# Designing a minibinder for a YgiT-type zinc finger protein

The target is a YgiT-type zinc finger domain protein from Cyanophyceae: MFKCHVCGATESHIEYVNEVFEISNKFYLVENIPAIVCSRCGEEIFSSETSEAIRVMLHGHSKPIKSVVLDVFSYQQQVKAS

The starting binder has 66 residues: GPPRYIPITYRSAEEIVLKYFAESDTPLARRSREAVARGDRRAAVRLGLQYFVIEAPRNPEIFAAQ

Backbone model:
Amino acid sequence: MFKCHVCGATESHIEYVNEVFEISNKFYLVENIPAIVCSRCGEEIFSSETSEAIRVMLHGHSKPIKSVVLDVFSYQQQVKAS
Amino acid sequence: GPPRYIPITYRSAEEIVLKYFAESDTPLARRSREAVARGDRRAAVRLGLQYFVIEAPRNPEIFAAQ
């Protein structure tokens, strides 16, 4: 039973959010994470099931649905130009 | 006994800092303490999720406590 630890309301809804995790210098995007959101004050939480599923997904044998390319820039490139 | 790693669900931002980040010297721990200090509870919760997913597997005894 949901009860918001901030405002005490008992009504919640699900919002789907995306989050990026950096593990061993590699970035992983996890899309459509179900966040439980207090309908009164907007406090966001993640269930134990959701948290564990993401952990197992990124450290286990799960295959990603797609891969994307990230361009990487270094601020120090500008310092060397002087 | 040693502190157990528990998923961040239904936890306050203060509990996250006190149990998991207070003595840690990582960037995630510092950012979490800063988020709690400024009252940014959404950021603190997201940093707790980040910690559980990223940092917790590097400390196997935490998993054994669950």

The target's site combines strands carrying E19, F21 and E44, loop residues including H5 and F46, and a helical stretch from S48 to H59. Its F21, F46 and I54 offer a hydrophobic surface bordered by glutamates. The binder meets it with helix 3 and an N-terminal loop.

All structures and binding changes here are computed, not measured in the lab. Each design is compared with the baseline, the best design so far, and substitutions carry forward only when they improve on it.

## 1. T9A

Binder loop residue T9 rests against target S48. Is binding lost with T9A?

Result: No, predicted binding is preserved, and the baseline stays. Alanine contacts target S47 and forms a backbone-to-backbone hydrogen bond with F46, suggesting that threonine's hydroxyl is dispensable.

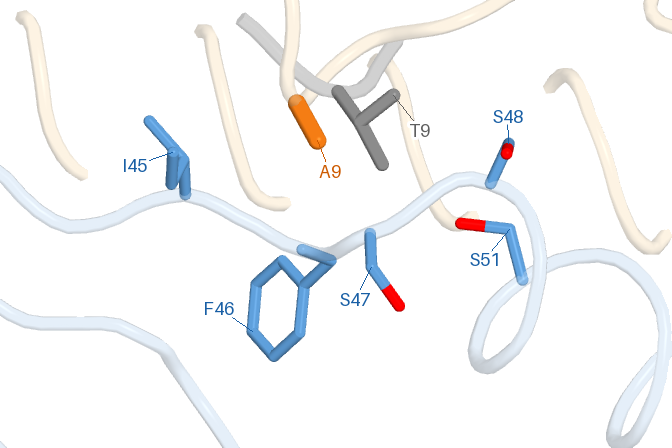
T9A, with the old side chain gray, the new one orange, and target residues including F46, S47 and S48 blue. Dashes in these pictures mark polar contacts in a single prediction; some don't hold up in repeat predictions, and the text doesn't count them.

## 2. L49T

On helix 3, binder L49 nestles against target F21, F46 and S51. Is L49T likely to gain or lose affinity?

Result: It is predicted to lose affinity. No reliable bound arrangement emerges. Threonine is probably too short and polar to cover the two aromatic rings.

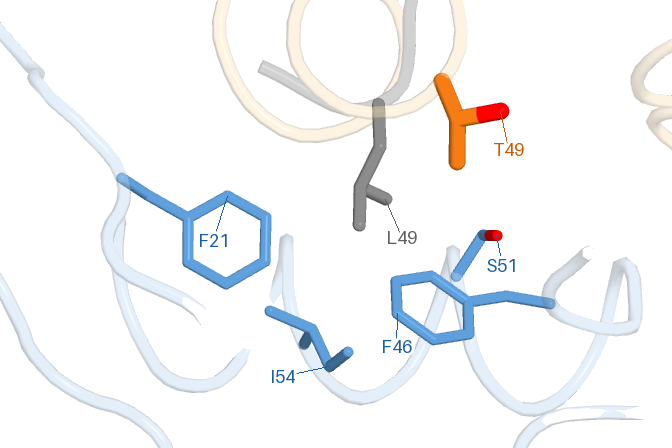
L49T beside target F21, F46, S51 and I54.

## 3. L49Q+F52I+R58K

Binder L49 covers the target's phenylalanines. Further along helix 3, F52 lies against target S51, E52 and R55, while R58 grazes target S24. Say we engineer L49Q+F52I+R58K: gain, loss, or no real change?

Result: A predicted loss. The binder's placement becomes uncertain. Burying a polar glutamine could be costly, but the three effects cannot be separated.

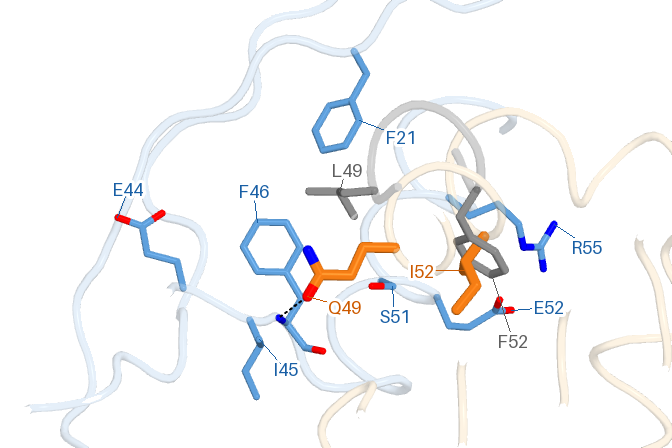
L49Q and F52I with target residues including F21, F46, S51 and R55.

## 4. R58E

Binder R58, late in helix 3, only brushes target S24. Does the R58E variant bind more tightly than the baseline?

Result: Yes, it is predicted to bind far more tightly, and becomes the baseline. The glutamate has no stable target contact, but the binder shifts. Its P7 now meets target S47, T9 meets target I45, and I8 pairs its backbone with target F46. Removing a positive charge near target R55 may favor this arrangement.

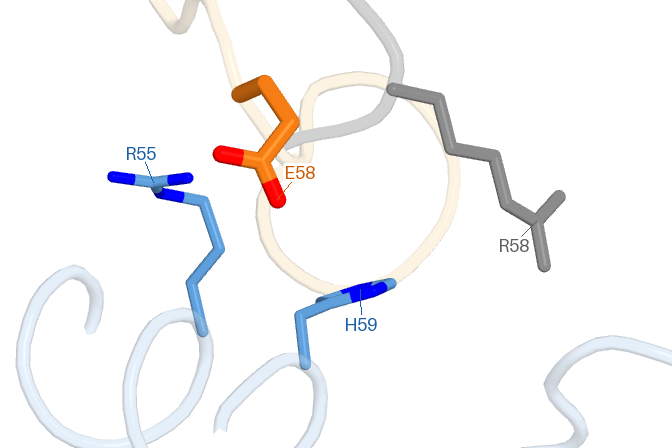
R58E with target R55 and H59, the old binder superimposed on the new pose.

## 5. I8D+Q50R+F52E

Binder I8 lies along target F46, and binder F52 against the target helix. On helix 3, Q50 touches target F21 and hydrogen-bonds to E19 and the V20 backbone. Is binding lost with I8D+Q50R+F52E?

Result: Yes, predicted binding declines sharply. No dependable complex emerges. Charging two hydrophobic positions while disturbing glutamine's hydrogen bonds is a plausible cause, though no single substitution can be blamed.

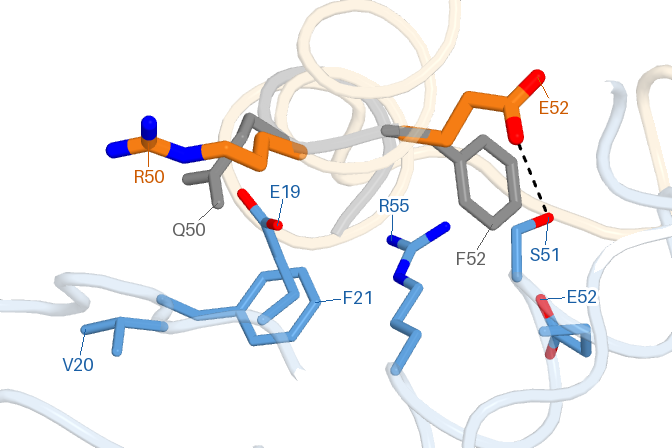
Q50R and F52E with target E19, V20, F21, S51, E52 and R55.

## 6. F52T

The ring of binder F52 spans target S51, E52 and R55. Should we expect F52T to gain or lose affinity?

Result: It is expected to lose affinity. Threonine scarcely reaches target S51 and R55; binder P7 also loses target S47, and binder V53 loses target R55. A broad side chain seems to seat the binder against this helix.

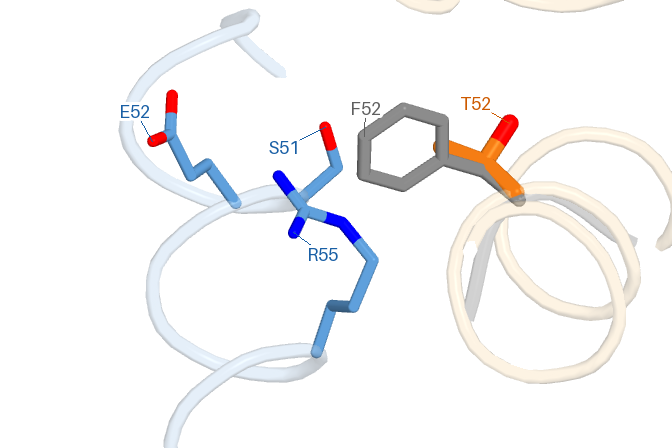
F52T facing target S51, E52 and R55.

## 7. N59H

Binder N59, in the loop after helix 3, has no lasting target contact. Say we introduce N59H: gain, loss, or no real change?

Result: No real change is predicted, so asparagine stays. Histidine finds no partner either, which probably explains the indifference.

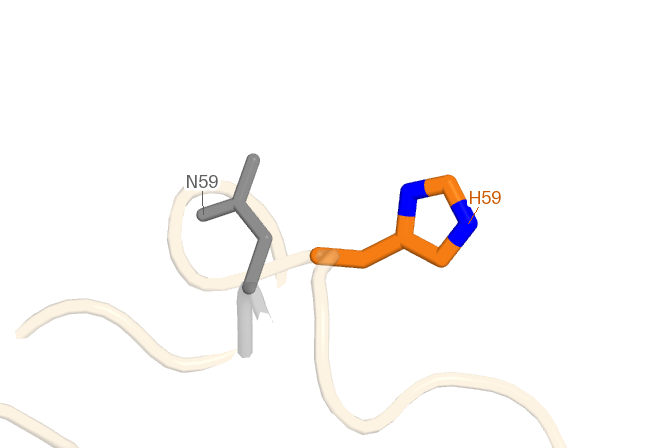
N59H, the old binder overlaid on the new pose, with no target residue close enough to draw.

## 8. T9H

In the baseline, binder T9 sits against target I45. Does T9H bind more tightly?

Result: No; modelled binding is far weaker. The binder cannot be placed reliably. Since alanine is tolerated in the starting design, bulk is the likely problem: a ring may crowd the backbone pairing next door.

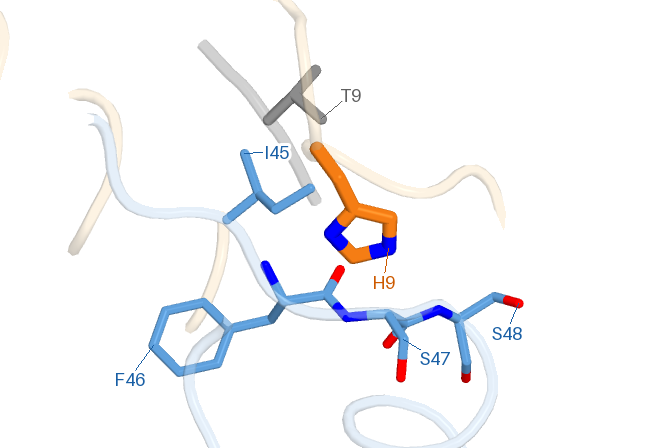
T9H overlaid on the earlier design's pose, beside target I45, F46, S47 and S48.

## 9. R41K+Q50V+E58A

On helix 3, R41 forms a salt bridge with target E43, Q50 hydrogen-bonds to target E19 and V20, and E58 has no steady partner. Is binding lost with R41K+Q50V+E58A?

Result: Yes, predicted binding declines. Lysine touches target V6 without the salt bridge, and valine keeps only the contact with target F21. Binder R46 gains a hydrogen bond to the target's N18 backbone, and binder L49 reaches target I54. These gains apparently cannot offset the lost polar interactions, though removing the charge at position 58 may also matter.

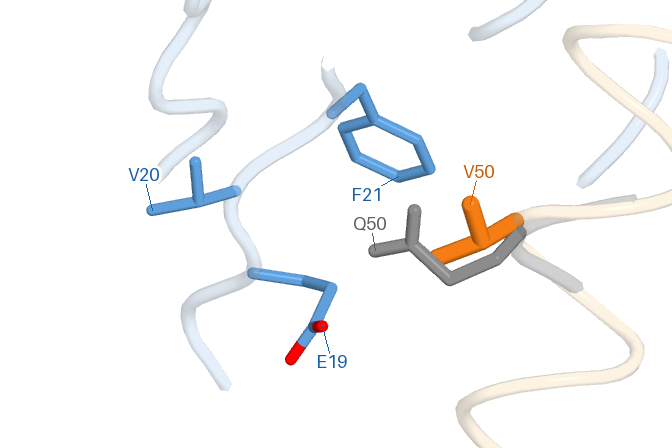
Q50V beside target E19, V20 and F21.

## 10. Y51L

Binder Y51 sits on helix 3 without consistently touching the target. Is Y51L likely to gain or lose affinity?

Result: It is predicted to gain affinity, and becomes the baseline. Leucine makes no steady contact either, but binder R41 now leans on target E43, and binder L49 on target I54. The effect seems indirect, perhaps through how helix 3 settles within the binder.

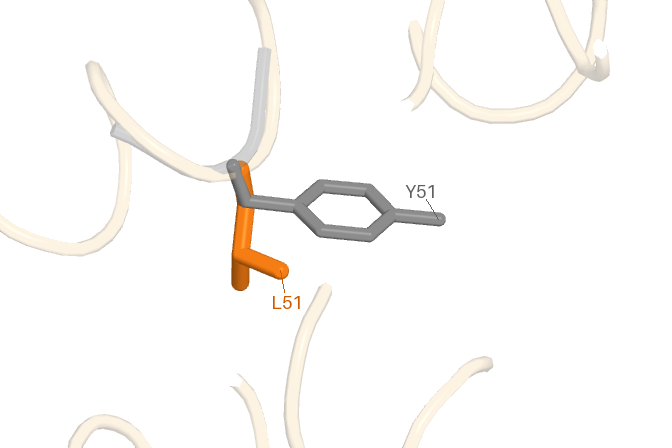
Y51L, with no target residue near enough to show.

## 11. Y5F

Binder loop residue Y5 rests on target E52 and hydrogen-bonds through its backbone to target S48. Say we make Y5F: gain, loss, or no real change?

Result: No real change in computed binding, and tyrosine stays. Phenylalanine keeps both interactions, so the hydroxyl appears unnecessary.

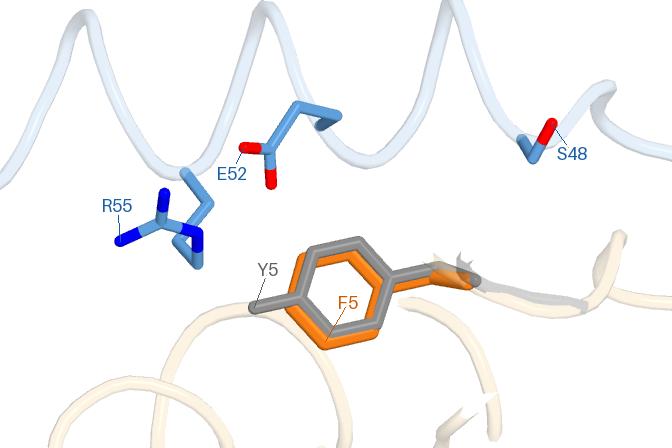
Y5F with target S48, E52 and R55.

## 12. V45A

On helix 3, binder V45 contacts target E44 and F46. Does V45A bind more tightly than the baseline?

Result: No, predicted binding is essentially unchanged, and valine remains. Alanine only skims those residues. Binder R42 gains contact with target E44, while binder P7 loses target S47. Valine's packing may be minor or compensated.

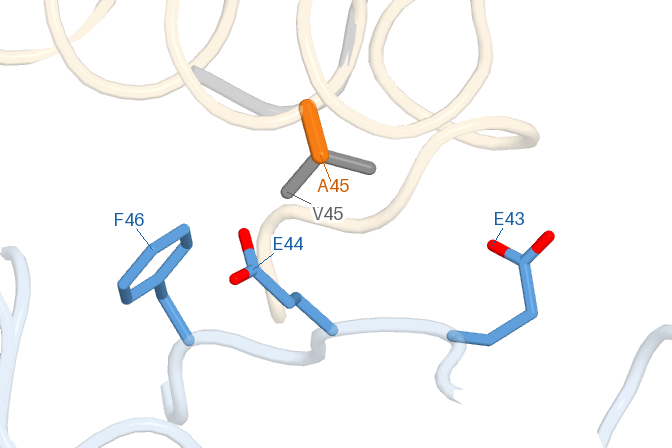
V45A beside target E43, E44 and F46.

## 13. I54L

Binder I54, on helix 3, grazes target E22, I23 and H59. Is binding lost with I54L?

Result: No, modelled binding is preserved, and the baseline stands. Leucine just brushes target E22, consistent with a conservative swap at the interface's edge.

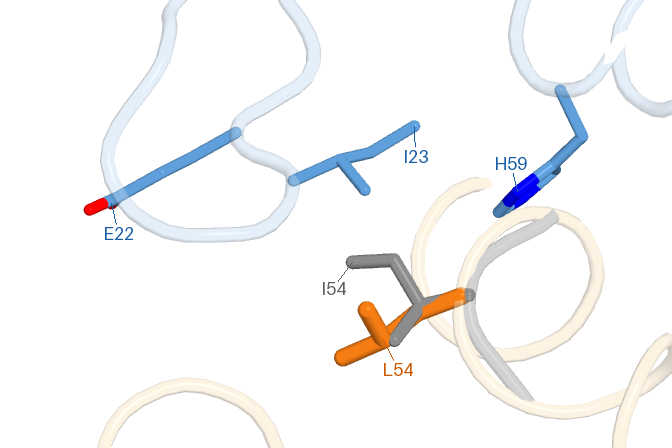
I54L near target E22, I23 and H59.

## 14. I6A+S24D+A44V

Binder loop residue I6 lightly touches target S48. Binder S24, in a loop, and A44, on helix 3, make no persistent target contact. Is I6A+S24D+A44V likely to gain or lose affinity?

Result: It is predicted to gain affinity, and all three substitutions enter the baseline. Their contacts remain much the same, but binder I8 gains packing against target F46. The loop may sit better, although the contacts do not reveal which substitution helps.

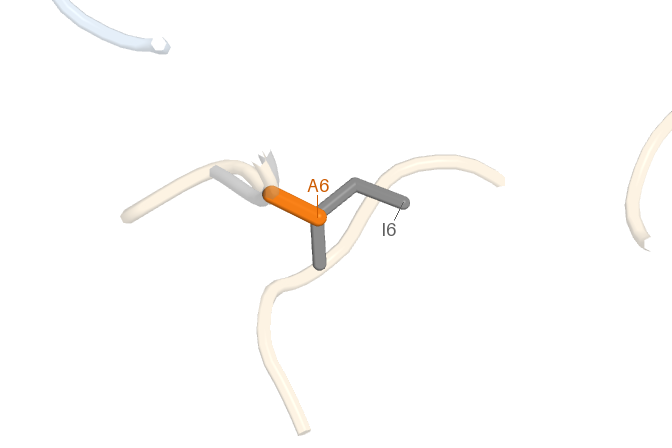
I6A, with no target residue within drawing range.

## 15. Y5S

Binder Y5 still rests on target E52, its backbone bonded to target S48. Say we engineer Y5S: gain, loss, or no real change?

Result: A predicted loss. Serine hardly reaches target S48, S51 and E52. Binder P7 loses target S47, and binder R11 loses target H5. Given that phenylalanine is tolerated, the aromatic ring probably steadies the loop.

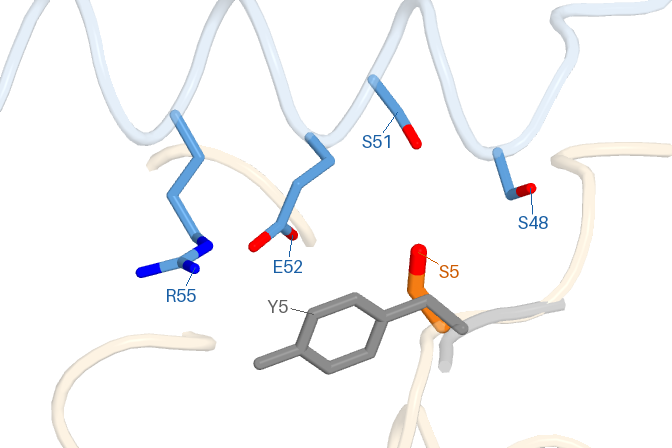
Y5S with target S48, S51, E52 and R55.

## 16. R11G+L49Y+Q50E

Binder R11, on helix 1, touches target H5. Binder L49 fits against target F21, F46, S51 and I54, while Q50 hydrogen-bonds to target E19 and V20. Does R11G+L49Y+Q50E bind more tightly?

Result: No; predicted binding is far weaker. Glycine and glutamate hold no stable contacts. Tyrosine hydrogen-bonds to target E19 and keeps leucine's partners except I54. The binder shifts, gaining contacts through I8, R41 and R42 but losing others through P7 and T9. Repulsion between binder E50 and target E19, tyrosine's bulk and glycine's flexibility could each contribute.

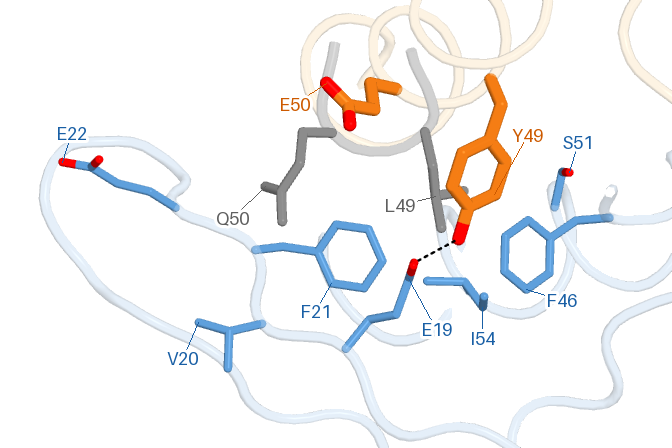
L49Y and Q50E with target residues including E19, F21, F46 and I54.

## What this target wants

The best design overall carries I6A+S24D+A44V+Y51L+R58E and is predicted to bind far better than the start, with a confidently modelled interface: GPPRYAPITYRSAEEIVLKYFAEDDTPLARRSREAVARGDRRAVVRLGLQLFVIEAPENPEIFAAQ

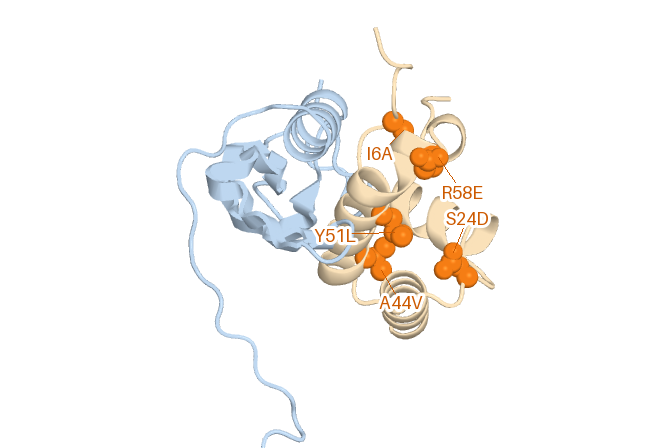
The final complex, target pale blue and binder pale orange, with side chains that differ from the start as orange spheres.

The predictions favor a hydrophobic face on binder helix 3: leucine at 49 against target F21 and F46, a broad aromatic at 52 against the target helix, and V53 alongside. Polar contacts border this face, with binder R46 forming salt bridges to target E19 and E44, and binder Q50 hydrogen-bonding to target E19 and V20. Positions 46 and 53 are never varied, and 50 only in combination.

In the binder's N-terminal loop, they favor an aromatic ring at 5, backbone pairing between I8 and target F46, and a small residue at 9. They also favor leucine at 51 and glutamate at 58, showing that positions without steady target contacts can matter greatly. Binder positions 45, 54 and 59 tolerate the swaps tried.

The predictions argue against small polar residues at binder positions 5, 49 and 52, bulk at 9 and, less certainly, new charges at 8, 50 and 52.